# Nanobody changes against a PABC domain

The target is a PABC domain-containing protein from Bilateria.

Target sequence: GRTVGGMVPAPVIEPAVHIKGQEPLTPSMLAAAPLLEQKQLLGERLYPLIQALHPNLAGKITGMLLEIDNSELLHMLESPESLHAKVEEAVAVLQAHQAKETSPKK

Starting nanobody, numbered sequentially rather than by an antibody scheme: QVQLQESGGGLVQAGGSLRLSCAASGNPLSDYETGWYRQAPGKEREFVAGIVLVFIYYADSVKGRFTISRDNAKNTVYLQMNSLKPEDTAVYYCAADPIDGLNQYWGQGTQVTVSS

The predicted pose of the binder on its target:
């Protein structure tokens, strides 16, 4: 047989995220808030993580991702691989839509 | 197409407050990522505050002092600036960008000067 035997269960990581950048955000705390506030709480946690990946697109990407169901967003907050994948999907969408771009110049 | 017009800039003493307004015409701002940027002389334009859909976010340097809000009925975005510091001195620009990111629209800018 393979090495095995004492396969230890992986630690169960409850989704614990910071509210207002300080407190962990749990599913029950999120559900107690009105829906619009739920998206703001999730966005405040997502934004700095997304900013670390794409500083110039972080606000837009955060807004795009917030259309995802809240339960999936909570999972993404605790799973860097899941978050990264969704961020890259959003970037690809933005790149596909950027046929014409206007920016103010200094 | 959306057209943006800022107002509310001016001269204020450190510690004071100002409220900037950005009135939009043409299209509803709720269809746009909207926000405020600022540019001091000799510096690059920097982000201040934004709204995208229901999400509001701020640059670290203004968090706790500035509040962005949107009034959809008036098609206007506001920036309430409290506890102003001389380093807040800049031309402030309102910007709107369709949520899909195709085109970005800018106002003409409004000067904010904070004296020590």

All structures and binding outcomes here are computed, and none has been tested by experiment.

## CDR2 and the target helices

Step 1 applies V52I to the starting design, the initial template. The binder's Val52 rests against target Gly63. The variant is predicted to bind more weakly. Ile52 reaches target Lys60 as well as Gly63, and binder Asp100 gains a backbone hydrogen bond to target His97. These added contacts do not explain the loss.

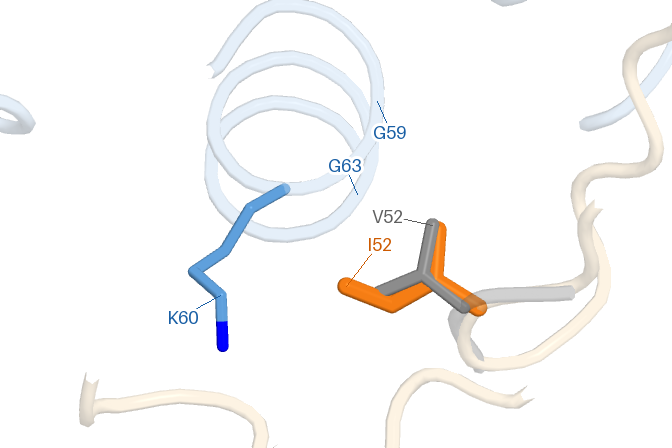
V52I near target Gly59, Lys60 and Gly63, with the old side chain gray, the new one orange and target residues blue. In every panel, a dashed line is a polar contact in that particular model; only those that persist from model to model count as bonds in the text.

Step 2 is E33D/F55L. In CDR1, Glu33 forms a salt bridge with target Lys60, while in CDR2, Phe55 nestles among target Gln40, Gly43, Glu44, Tyr47, Thr62 and Leu66. The pair is predicted to be severely damaging, and no reliable binding mode emerges. Both side chains become smaller, so lost reach or poorer filling could be responsible.

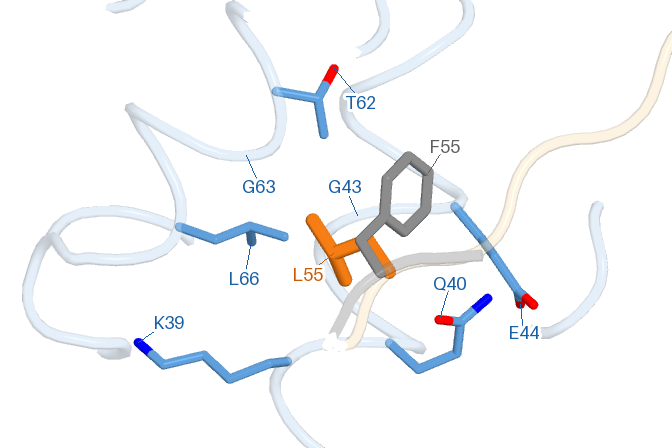
F55L overlaid on the template's pose, among target Gln40, Gly43, Glu44, Thr62 and Leu66.

Step 3 changes the same phenylalanine alone, with F55K. Predicted binding is much weaker, and the nanobody cannot be placed with confidence. Although target Glu44 is nearby, the site probably needs a broad nonpolar ring, which a flexible, charged lysine cannot imitate.

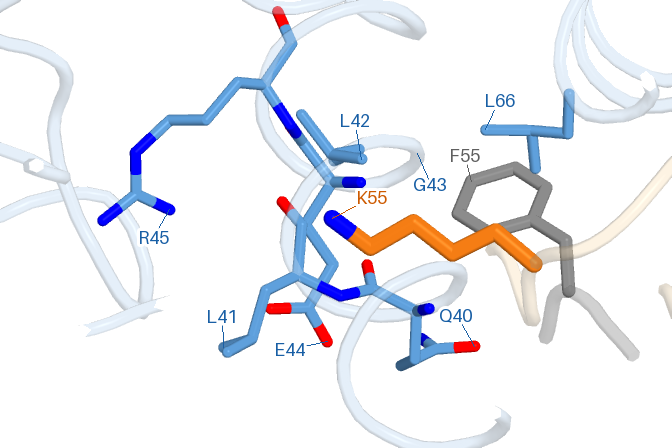
F55K overlaid on the template's pose, near target Gln40, Gly43, Glu44 and Leu66.

Step 4, F55L/Y57Q, replaces Phe55 together with Tyr57, whose ring lies against target Tyr47 and Gly59. This is predicted to be highly damaging, and the docking is uncertain. Removing both rings plausibly strips away much of the loop's packing surface, though their shares cannot be separated.

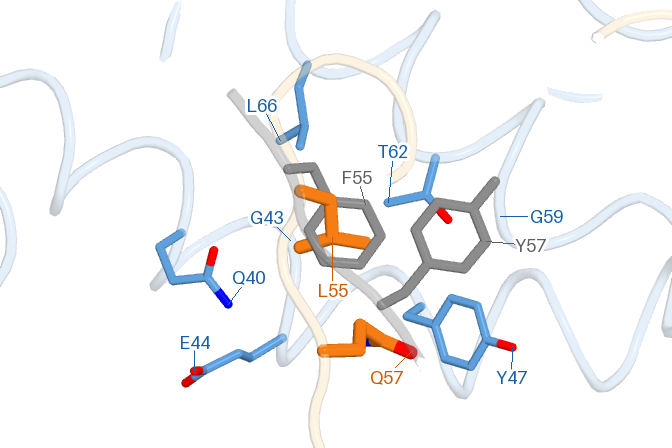
F55L/Y57Q with target Gly43, Glu44, Tyr47, Gly59, Thr62 and Leu66.

In step 5, F55N/Y57L exchanges those two rings for a small amide and a branched hydrocarbon. The design is predicted to bind far more weakly, again without a dependable pose. A nonpolar residue at 57 appears insufficient when position 55 is small and polar.

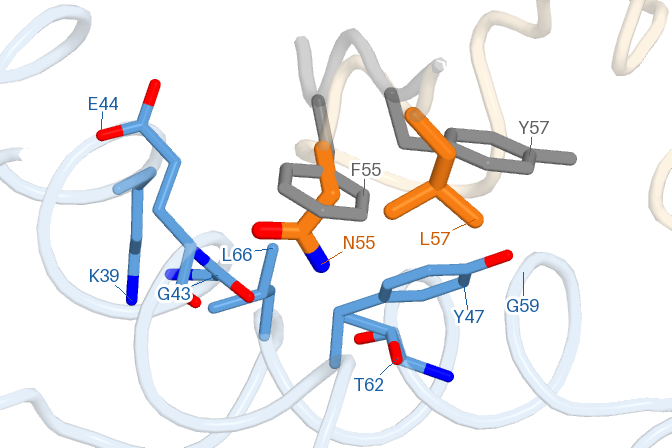
F55N/Y57L overlaid on the template's pose, near target Gly43, Tyr47, Gly59 and Leu66.

Step 6, F55Y/G101I, adds a hydroxyl to the Phe55 ring and a side chain to CDR3's Gly101, which only grazes target Lys60. The combination is predicted to be damaging, and its placement is unresolved. The hydroxyl may fit the pocket poorly, or isoleucine may restrict a loop that needs glycine's flexibility.

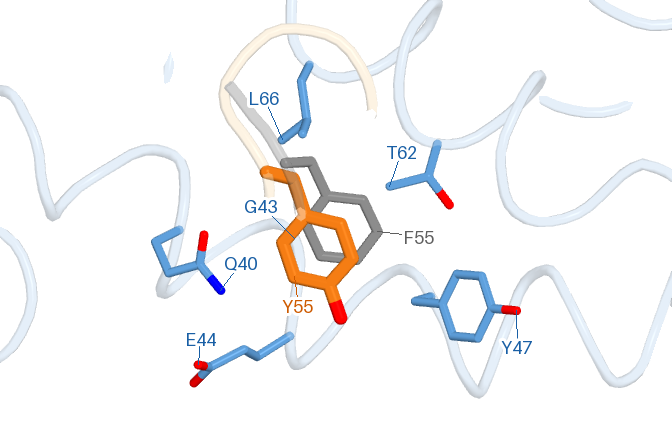
F55Y among target Gln40, Gly43, Glu44, Tyr47, Thr62 and Leu66.

Step 7 is L53I, where the binder's leucine leans on target Glu67. The change is predicted to be tolerated. The pose shifts, and Ile53 touches target Gly63 along with Glu67. Neither isomer can pair with the glutamate's charge, which may be why they fare alike. The template stays as it is.

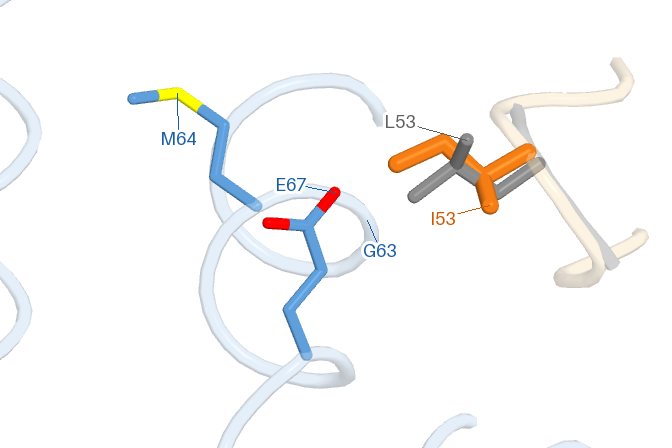
L53I beside target Gly63, Met64 and Glu67.

Step 8, L53I/Y57N, repeats that swap and also removes the ring facing target Tyr47 and Gly59. Weaker binding is predicted, with no trustworthy pose. Since L53I alone is neutral, Y57N is the likely cause: asparagine offers little of tyrosine's flat packing surface.

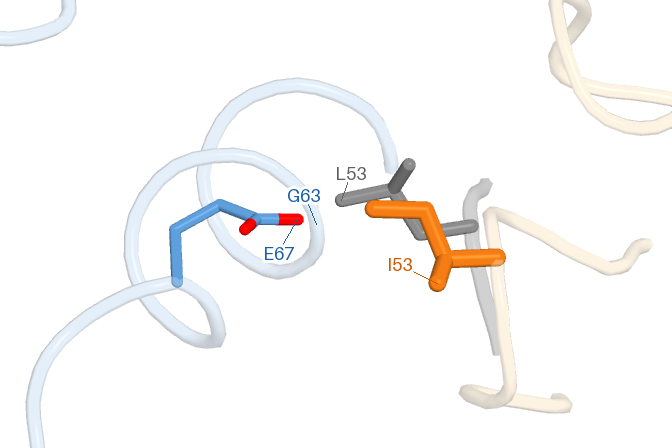
L53I next to target Gly63 and Glu67.

## CDR3 and the surface around His97

Step 9 is G101N/L102G. The binder's Gly101 is at the edge of target Lys60, and Leu102 contacts target His97. The pair is predicted to be damaging and leaves the binding mode in doubt. Moving the glycine along by one position may reshape the loop, besides giving up leucine's nonpolar contact.

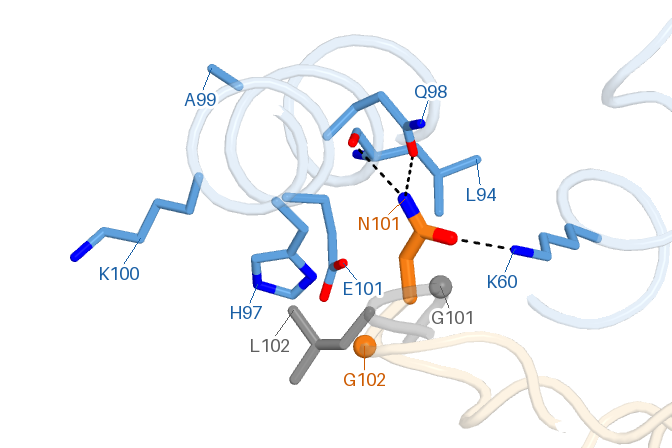
G101N/L102G near target Lys60, Leu94, His97 and Gln98.

Step 10, D100Y, replaces an aspartate that only brushes target Leu94 and His97. This design is predicted to bind more tightly and becomes the template. Tyr100 settles against target Met64, Val93 and His97, with a backbone hydrogen bond to His97. The pose shifts, and binder Leu53 now meets target Gly63. The ring likely covers a largely nonpolar patch that a short acid leaves unused.

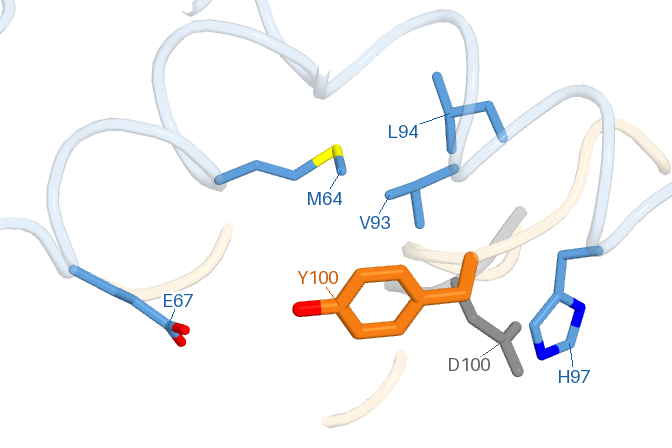
D100Y with target Met64, Glu67, Val93, Leu94 and His97.

Step 11 is P98D, at a binder proline whose backbone hydrogen bonds to target Lys60. The change is predicted to be damaging. Asp98 keeps the bond, but binder Glu33 loses its packing against Lys60. Proline's rigidity may help hold the surrounding residues in position, and the new acid gains no salt bridge in return.

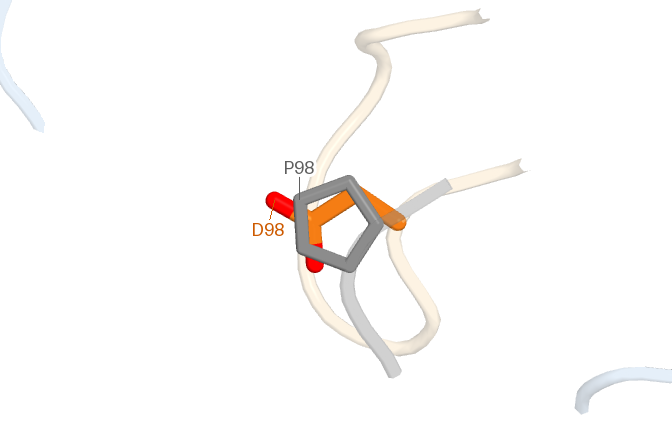
P98D, with no target residue close enough to be drawn.

Step 12, Y100D/N103L, removes the ring from the target's Met64 patch and replaces Asn103, which hydrogen bonds to target Glu101. The variant is predicted to bind more weakly. Asp100 retains contact only with His97 and sits near the like-charged Glu101. Leu103 scarcely reaches that glutamate, and binder Leu53 leaves target Gly63. Lost packing and charge repulsion would agree with step 10, though the missing Asn103 bond may also count.

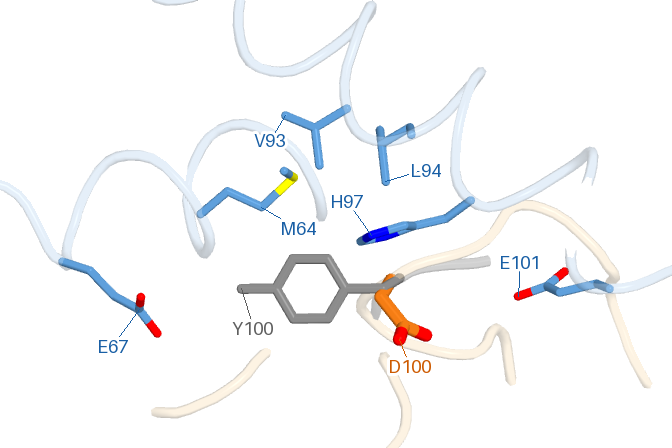
Y100D near target Met64, Val93, His97 and Glu101.

In step 13, I99S shrinks a binder residue that lightly touches target Lys60, Met64 and Leu94. The prediction is that this is damaging. Ser99 loses the Met64 contact, although binder Glu33 recovers a salt bridge with Lys60. Isoleucine may shield nonpolar surface or support the loop more than its slight contacts suggest.

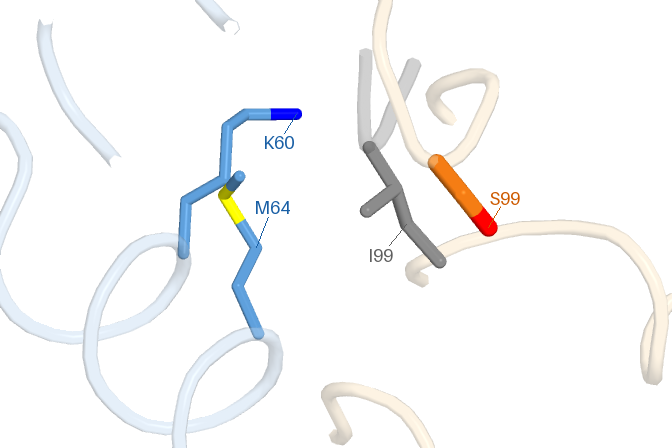
I99S beside target Lys60 and Met64.

## Around Lys60, Glu67 and Gln40

Step 14 is E33T/L53R. In the template, Glu33 lies against target Lys60, and Leu53 against target Gly63 and Glu67. The pair is predicted to be advantageous, and both changes are carried forward. Arg53 forms a salt bridge with Glu67 while still packing against it. Thr33 hydrogen bonds to Lys60, as does the backbone of binder Ile99. Charge pairing is an appealing explanation, but neither change is tested alone.

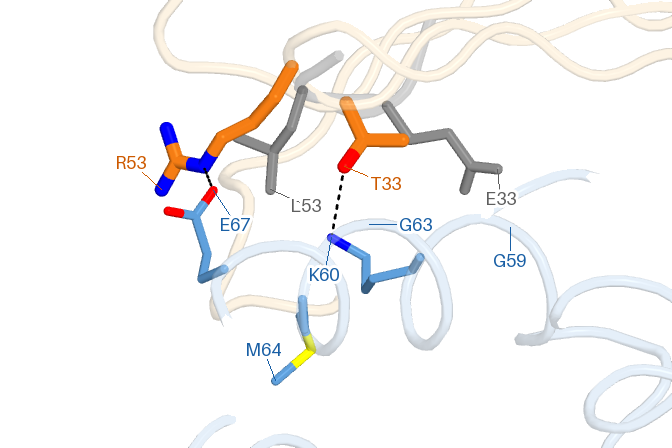
E33T/L53R with target Gly59, Lys60, Gly63, Met64 and Glu67.

Step 15, V54W/L102I, alters Val54, which contacts target Leu36 and Lys39, and Leu102, now against target Lys60 and Gln98. Binding is predicted to be much weaker. Trp54 extends to target Leu66 and binder Tyr100 touches target Val93, but Ile102 keeps only Gln98, and binder Thr33 loses its bond to Lys60. The bulky indole or the altered branching at 102 may disturb the fit around that lysine.

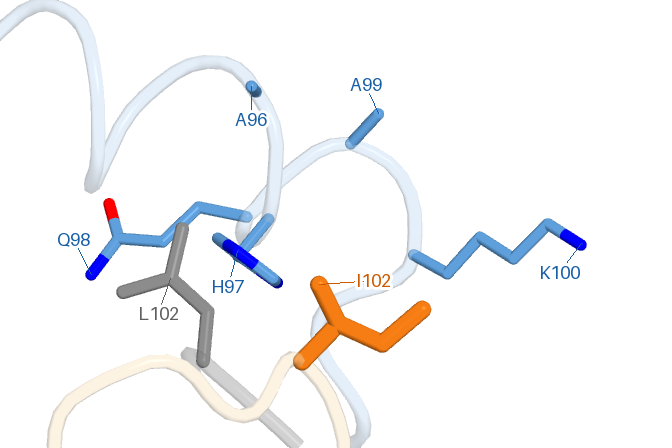
L102I near target His97 and Gln98, with the old binder overlaid on the new pose.

Step 16 is T33P/V54I, replacing the threonine bonded to target Lys60 and the valine beside target Leu36 and Lys39. It is predicted to be severely damaging, and no convincing complex is found. Proline lacks the hydroxyl and could distort the backbone, while the larger isoleucine might crowd its site.

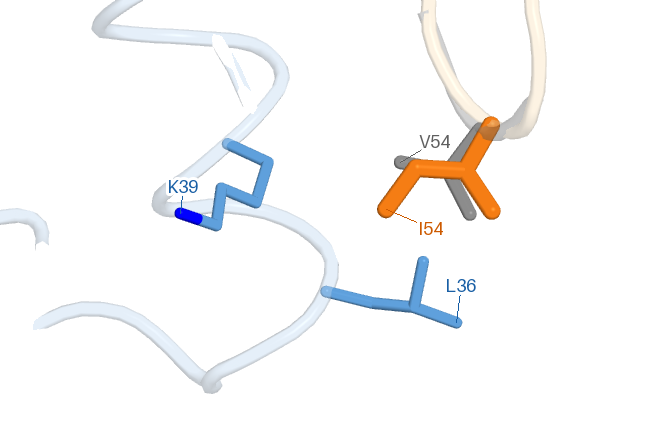
V54I overlaid on the template's pose, beside target Leu36 and Lys39.

Step 17, R53N/N103H, changes the arginine paired with target Glu67 and an asparagine now only skimming target Glu101. The variant is predicted to bind more weakly. Asn53 hydrogen bonds to Glu67, and His103 stays peripheral. Binder Val52 gains contact with target Lys60 as Thr33 loses its bond there. A neutral amide probably replaces the salt bridge poorly, although the other change may contribute.

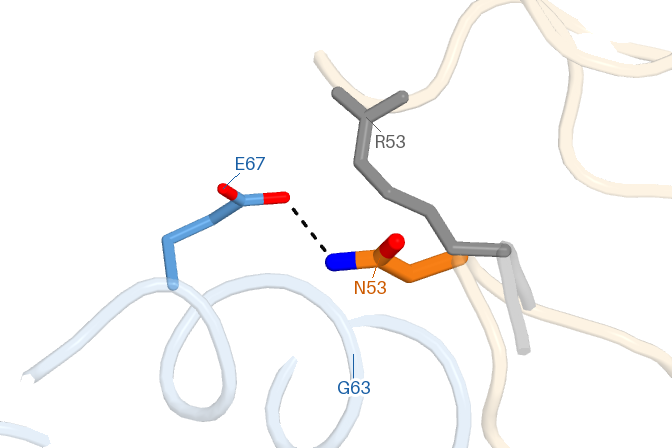
R53N beside target Gly63 and Glu67.

Step 18 is I56L/L102F. The binder's Ile56 bonds to target Gln40 through its backbone, and Leu102 rests on target Lys60 and Gln98. These changes are predicted to be tolerated, and the template is unchanged. Leu56 keeps the backbone bond, while Phe102 meets target Leu57, Leu94 and Gln98. Binder Asp97 and Tyr100 gain packing on target Lys60 and Val93, respectively, but Thr33 and Ile99 lose their bonds to Lys60. The gains and losses seem to cancel.

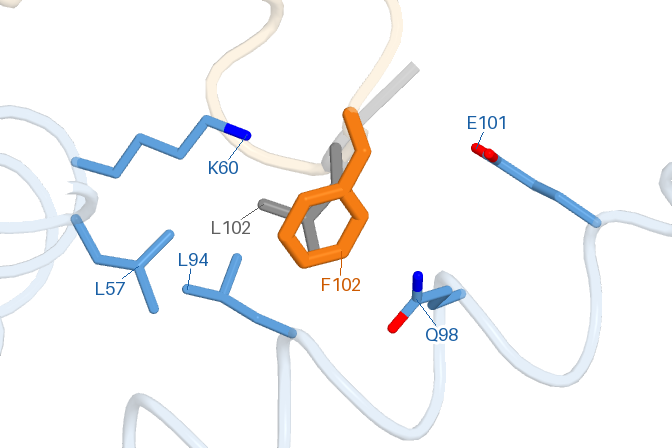
L102F among target Leu57, Lys60, Leu94, Gln98 and Glu101.

Step 19, V54T/I56T, puts hydroxyls on the valine facing target Leu36 and Lys39 and at the position whose backbone bonds to target Gln40. Tighter binding is predicted, and this becomes the template. Thr54 gives up the valine's packing and just grazes Gln40. Thr56 keeps the backbone bond and adds another hydrogen bond to Gln40. Small polar residues may suit this edge, though the benefit cannot be assigned to either alone.

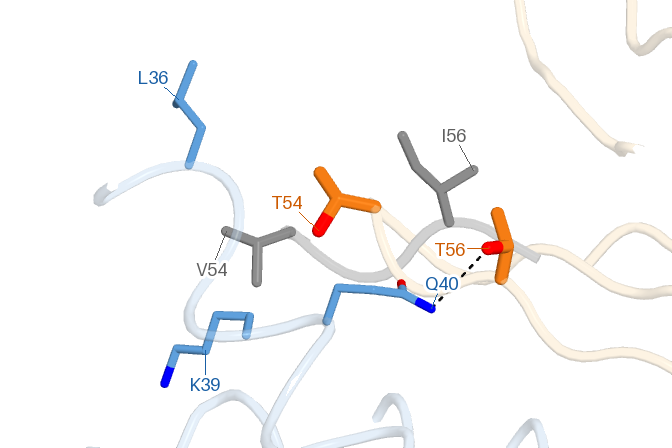
V54T/I56T with target Leu36, Lys39 and Gln40.

## The interface as a whole

The best design carries E33T/L53R/V54T/I56T/D100Y. It is predicted to bind far more tightly than the starting nanobody, and its interface is modelled with confidence.

Final sequence: QVQLQESGGGLVQAGGSLRLSCAASGNPLSDYTTGWYRQAPGKEREFVAGIVRTFTYYADSVKGRFTISRDNAKNTVYLQMNSLKPEDTAVYYCAADPIYGLNQYWGQGTQVTVSS

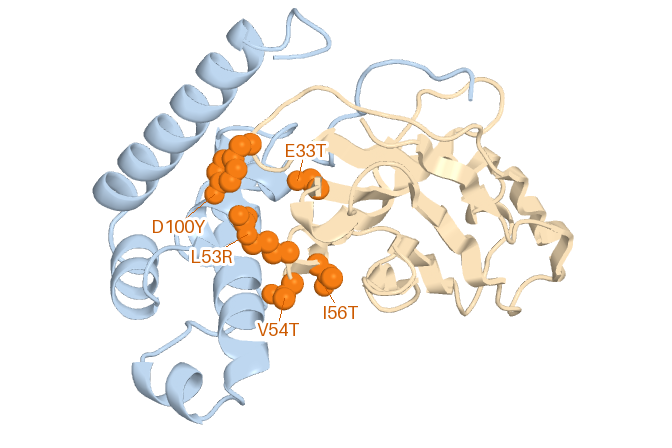
The whole final complex, with the target pale blue, the binder pale orange and side chains that differ from the start as orange spheres.

The predictions favor an aromatic core in CDR2, with Phe55 in the pocket between target Gly43, Tyr47, Thr62 and Leu66, and Tyr57 against target Tyr47 and Gly59. Around it, they favor a compact valine at 52 over target Gly63, a positive side chain at 53 for target Glu67, and threonines at 54 and 56 near target Gln40. Support for the arginine and threonines comes only from paired changes.

In CDR3, they favor tyrosine at 100 against target Met64 and His97, and a nonpolar residue at 102, where leucine contacts target Lys60, Leu94 and Gln98. Target Lys60 is a hub, forming a salt bridge with binder Asp97 and hydrogen bonds with the backbones of Pro98, Ile99 and Gly101. Thr33 is retained, although its bond to Lys60 is not seen in the final model.

The predictions argue against replacing either CDR2 ring, placing an acid at 98 or 100, or trading Ile99 for serine. Extra bulk at 52 is also disfavored, as it may be at 54, and added contacts alone do not ensure tighter predicted binding.